# Shaping a nanobody against a plant glutathione transferase

The target is a glutathione transferase from a flowering plant (Pentapetalae), possibly a single domain of the protein. The binding site spans helices and loops, mixing hydrophobic patches with charged side chains.

Target sequence: MASLYKHEDLPPPLDSTASPPPLFDGTTRLYIAYSCPFAQRVWIIRNYKGLQDKIKLVPINLQNRPAWYKEKVYAGNKVPSLEHNGKVIGESIDLIKYVDSNFEGPSLFPDDPAKRKFGEDLISYLDKFVGGVYTSFQSDPVKEANAQFDYLENALNKFDDGPFFLGQLSLVDIAYIPFVERFQIFLSEAFKYDITAGRPKLALWIEELNKIDAYKVTKTNPKELVEFYKKRFLNDQH

Starting nanobody, 113 residues: QVQLVESGGGLVQPGRSLRLSCAASGYVILVKAMAWYRQAPGKQRELVASIDFDDSTDYADSVKGRFTISRDNGKNTVYLQMNSLKPEDTAVYYCNVLLSDYWGQGTQVTVSS

All structures and binding changes here are computed predictions, not measurements. Numbering runs sequentially along each chain rather than following an antibody scheme.

The nanobody's binding loops are CDR1, CDR2 and CDR3. Initially, CDR1 lies along the target helix carrying D127 and Y134, CDR2 reaches target P37, F38 and R232, and CDR3 meets the target loop around K78. Each mutant is made from, and compared with, the best design so far.

## The loop contacts around target K78 and F38

Q: Is D52Y together with L99H affinity-enhancing, affinity-reducing or neutral?

A: Strongly affinity-reducing, by prediction. Binder D52 originally rests against target K78, and binder L99 against target Y74 and G76. The mutant cannot be placed reliably, and neither substitution can be blamed alone.

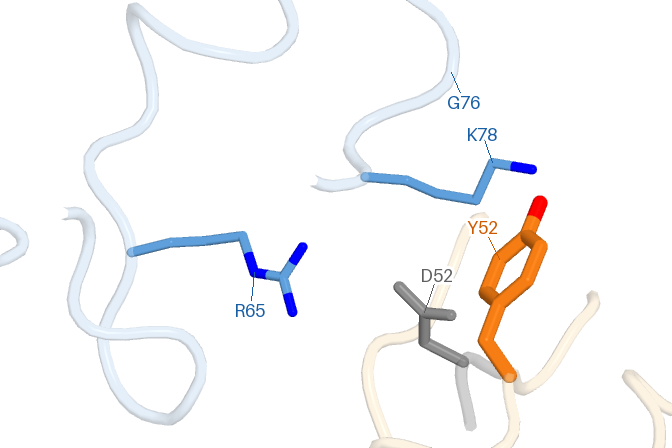
D52Y near target R65, G76 and K78, with the old side chain gray, the new one orange and target residues blue. Throughout, dashed lines are the polar contacts of just the one model drawn; the discussion ignores those that don't recur across predictions.

Q: Should I expect F53P to leave binding intact, or change it?

A: Expect a large change for the worse. Binder F53 sits against target C36, P37 and F38, and its backbone hydrogen-bonds to target R232. Proline removes the aromatic ring and constrains the backbone, which may explain why no clear binding mode emerges.

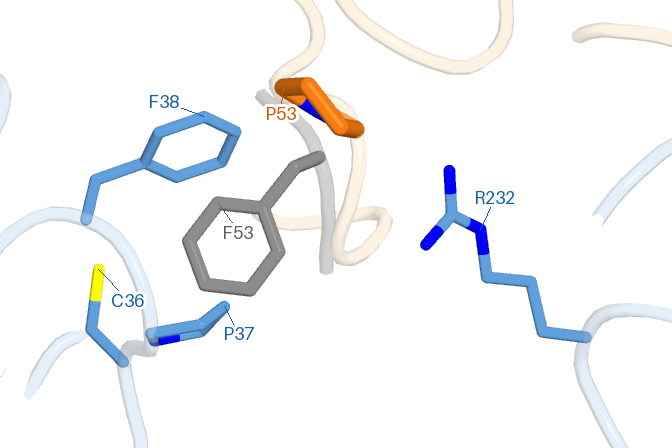
F53P beside target C36, P37, F38 and R232.

Q: Is V31T likely to strengthen binding?

A: No, it is predicted to be about neutral, so valine stays. Threonine keeps valine's contacts with target V130 and Y134 but not D127, and contacts elsewhere with target Q63 and G76 drop away. Its similar branched shape may be enough here.

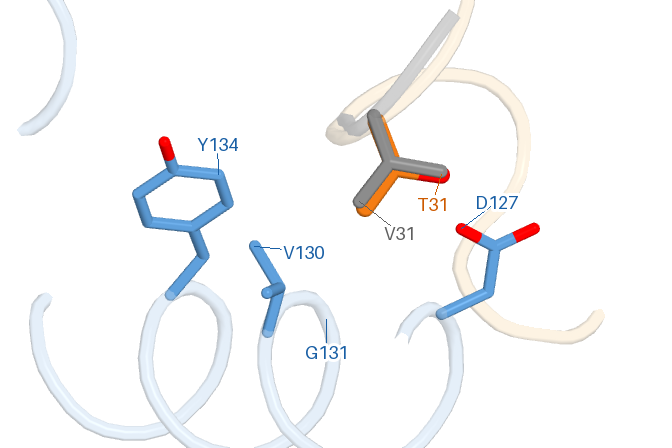
V31T beside target D127, V130, G131 and Y134.

Q: Does D54R reduce how well the binder holds on?

A: Yes, the predicted hold is greatly reduced. Binder D54 hydrogen-bonds to target Q63 and touches F228, while the mutant has no dependable placement. A long, positive side chain may fit poorly in a region that includes target R232.

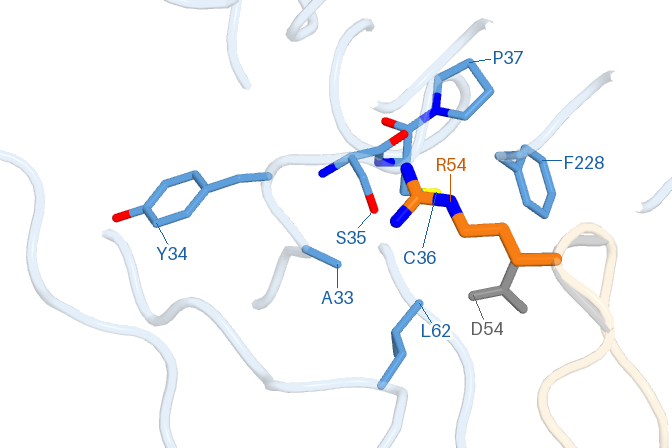
D54R laid onto the earlier design's pose, near target S35, C36, L62 and F228.

Q: True or false: F53N would cost the binder some of its binding.

A: True, and the computed loss is large. The model finds no convincing complex. Small, polar asparagine probably cannot replace the ring's hydrophobic contact with target C36, P37 and F38.

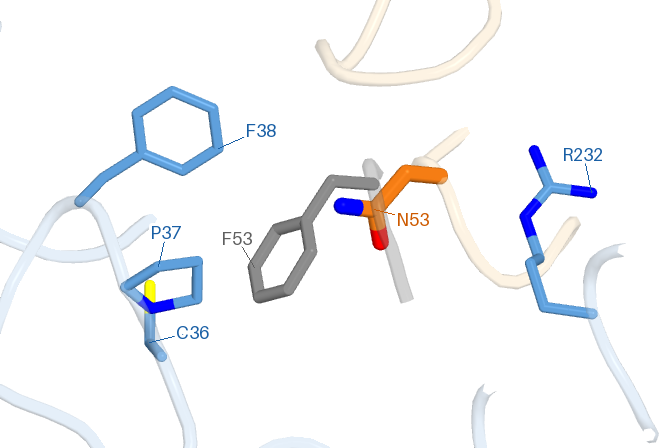
F53N beside target C36, P37, F38 and R232.

## CDR1 and CDR3 on the flanks

Q: How would you characterise the impact of L30Y plus L98Y on the bound state?

A: The modelled bound state is stabilised, and this mutant replaces the start as the best design so far. Binder Y30 keeps leucine's contact with target Y134 and adds T135 and F233, but loses a backbone hydrogen bond to R232. Binder Y98 still touches target K78 and now also meets G76, hydrogen-bonding to its backbone. Both tyrosines reach further, though this mutant cannot separate their effects.

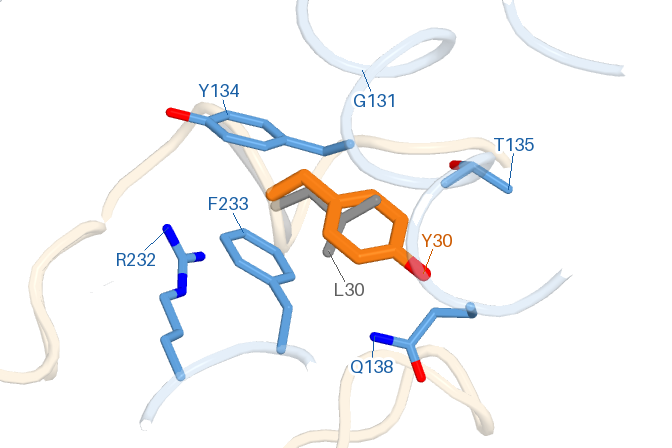
L30Y among target Y134, T135, R232 and F233.

Q: How does the reversion Y98L classify: affinity-enhancing, affinity-reducing or neutral?

A: Affinity-reducing in the prediction, so Y98 stays. Leucine retains target K78 but loses the packing and hydrogen bond at G76, and some CDR1 contacts shift. With Y30 unchanged, this shows that binder Y98 contributes in its own right.

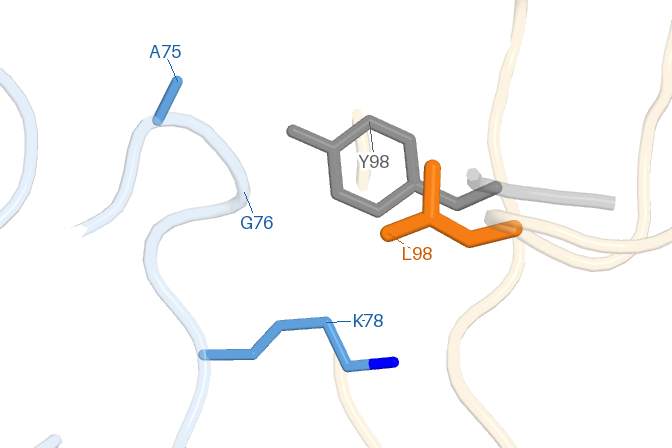
Y98L beside target A75, G76 and K78.

## CDR2 and CDR3 against the target loops

Q: Should I expect F53W to change binding, or leave it intact?

A: Expect a change for the better, and W53 is carried forward. Tryptophan preserves the contacts with target P37 and F38 and the backbone hydrogen bond to R232, while also reaching F228. Alongside the proline and asparagine results, this suggests that the patch rewards a broad aromatic surface.

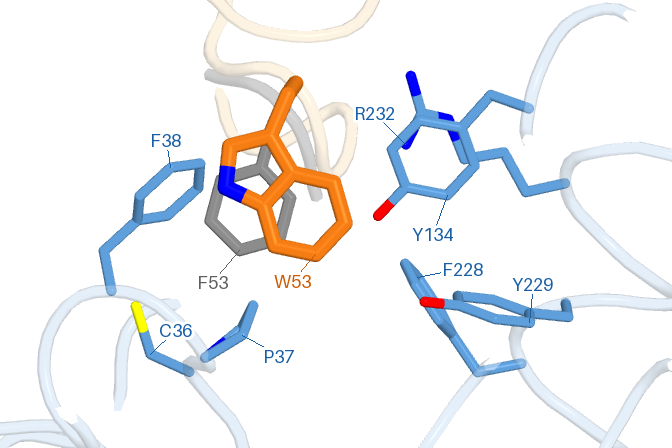
F53W among target P37, F38, F228 and R232.

Q: Is L99G likely to strengthen binding?

A: No, it is predicted to weaken it. Binder L99 lies against target G76 and K78, whereas glycine makes no lasting contact. Binder Y98 also loses its hydrogen bond to target G76, so the leucine may help to position its neighbour.

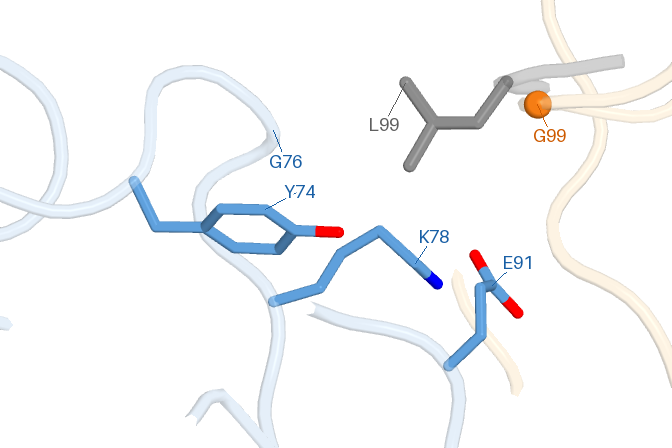
L99G near target Y74, G76, K78 and E91.

Q: Does S56N loosen the binder's hold on the target?

A: Yes, the computed hold is much weaker. Binder S56 only grazes target L62 and Q63, and asparagine gains a hydrogen bond to the L62 backbone. However, binder D52 loses the salt bridge it now makes with target K78, and binder Y98 loses its bond to target G76. The local gain seems to come at a greater cost elsewhere.

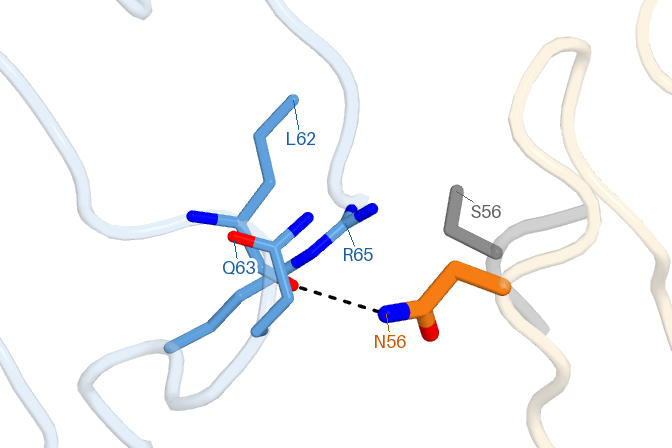
S56N beside target L62, Q63 and R65.

Q: True or false: Y98I would sacrifice some binding.

A: True, much of the predicted binding is lost, and no reliable complex forms in the model. Like leucine, isoleucine lacks the ring and hydroxyl that tyrosine offers target G76 and K78. Its branching close to the backbone may be a further handicap.

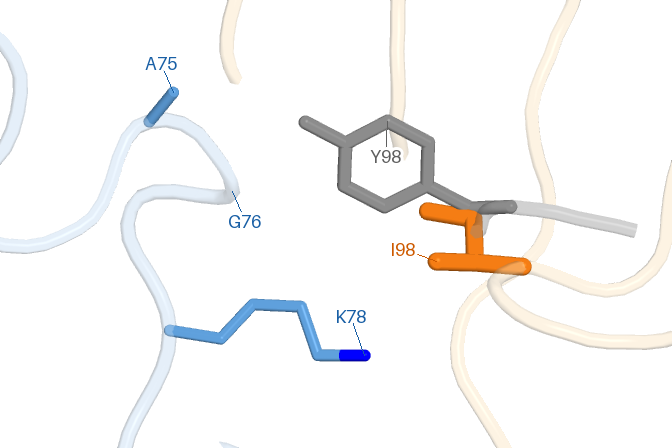
Y98I beside target A75, G76 and K78.

Q: What does D54R do to the bound state now that the binder carries Y30, W53 and Y98?

A: The modelled bound state is again severely destabilised. Aspartate rests against target F228, while the arginine mutant finds no settled position. Failure in both backgrounds suggests a problem with arginine's size or charge here.

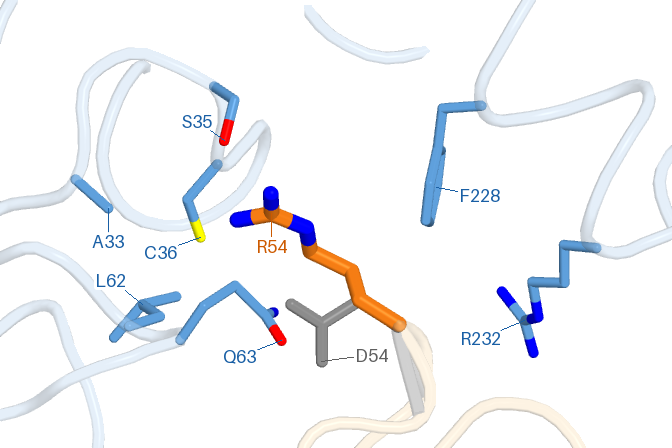
D54R laid onto the earlier design's pose, near target L62, Q63, F228 and R232.

Q: Is D52R with D54L affinity-enhancing, affinity-reducing or neutral?

A: It is predicted to be sharply affinity-reducing. Binder D52's salt bridge partner, target K78, would probably repel arginine, and leucine removes the binder's acidic group beside target F228. Either could matter, and there is no trustworthy structure to distinguish them.

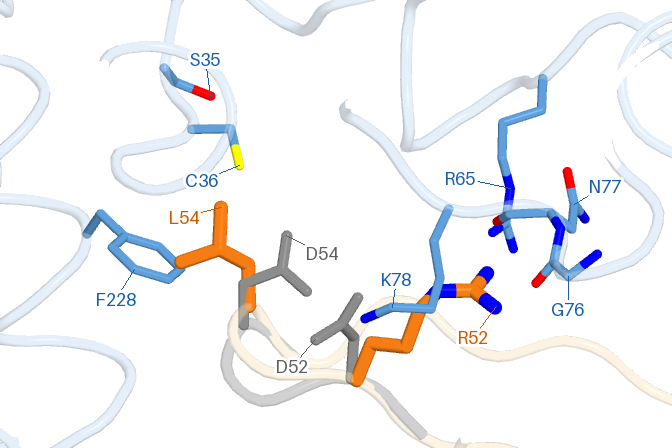
D52R and D54L laid onto the earlier design's pose, near target C36, R65, K78 and F228.

## Around target D127, K78 and K70

Q: Should I expect V31N with A33D to leave binding intact?

A: No, expect it to become far worse. Binder V31 touches target D127 and V130, and binder A33 touches target K78. Aspartate might seem a natural partner for that lysine, yet the mutant has no well-defined placement. Burying polar groups at these close contacts may be costly, though their separate effects are unknown.

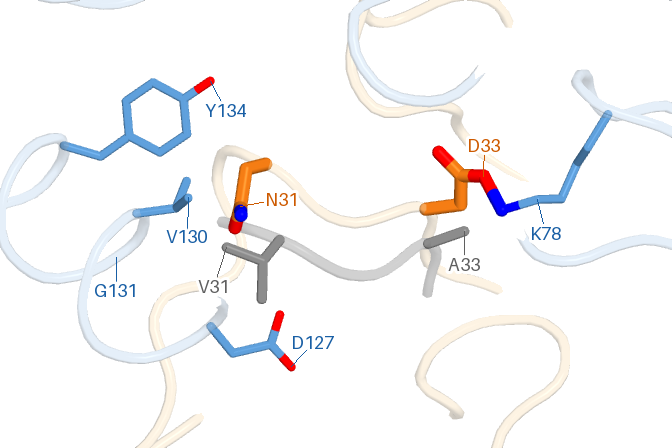
V31N and A33D near target K78, D127, V130 and Y134.

Q: Is K32R likely to strengthen binding?

A: Yes, according to the prediction, and it becomes the best design so far. Arginine keeps lysine's salt bridge to target D127 and adds packing against it, perhaps through its broad, flat tip. Other contacts rearrange: binder Y27 hydrogen-bonds to target D127, and target K78 trades its salt bridge with binder D52 for a hydrogen bond with binder S50.

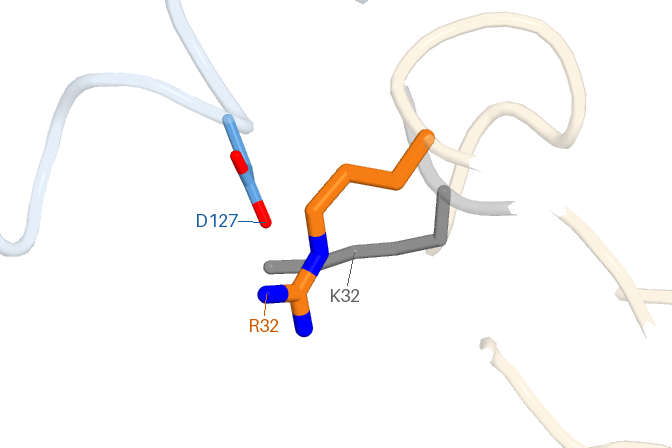
K32R beside target D127.

Q: Do S50T and Y59P together reduce the binder's hold?

A: No, the predicted hold is about the same, and the pair is not kept. Threonine preserves serine's hydrogen bond to target K78 and adds packing. Proline loses tyrosine's backbone hydrogen bond to target K70 and only brushes that residue. The effects may cancel, or both may be small.

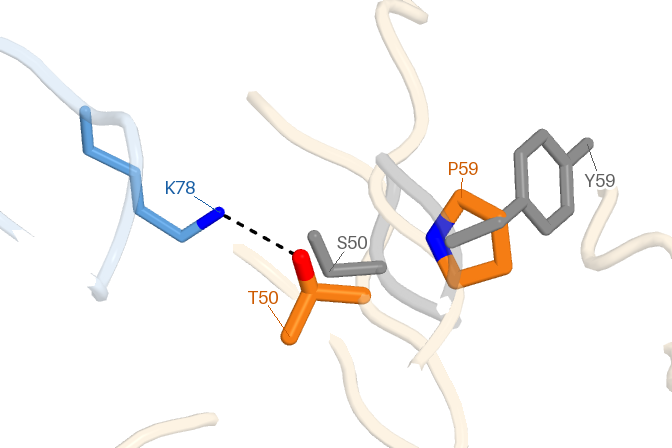
S50T and Y59P with target K78.

## What this target wants from a binder

The best design overall carries L30Y, K32R, F53W and L98Y. It is predicted to bind far better than the start, with a confidently modelled interface.

Final sequence: QVQLVESGGGLVQPGRSLRLSCAASGYVIYVRAMAWYRQAPGKQRELVASIDWDDSTDYADSVKGRFTISRDNGKNTVYLQMNSLKPEDTAVYYCNVYLSDYWGQGTQVTVSS

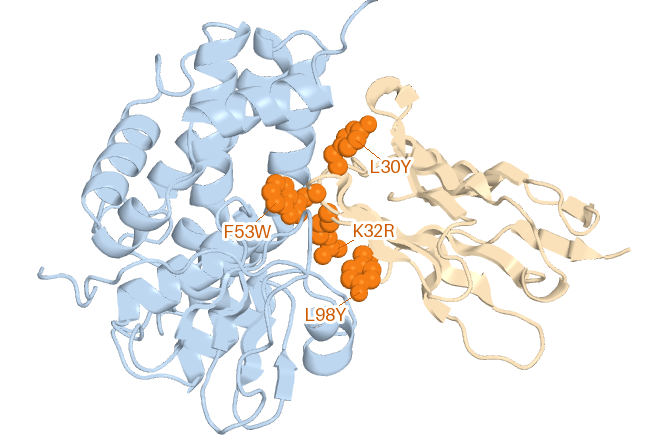
The final complex, with the target pale blue, the binder pale orange and side chains that differ from the start as orange spheres.

The predictions favor large aromatic side chains at the main packing positions. Binder W53 covers the target patch around P37, F38, L62 and F228. Binder Y30 meets target Y134 and F233, although its own benefit is not isolated. At binder position 98, beside target K78, tyrosine beats leucine and isoleucine. Its hydrogen bond to target G76 is absent from the final model, so that bond may not be the whole reason.

Among charged residues, the predictions favor arginine at binder position 32, facing target D127, and keeping the binder's aspartates at 52 and 54. They also support leucine at 99, a small serine at 56, and valine or threonine at 31.

The substitutions to avoid, on these predictions, are proline or asparagine at 53, arginine at 54, asparagine at 56 and glycine at 99, along with the pairs D52Y/L99H, D52R/D54L and V31N/A33D. The favored substitutions extend an existing contact while broadly preserving its chemistry, and a new hydrogen bond alone is no guarantee of improvement.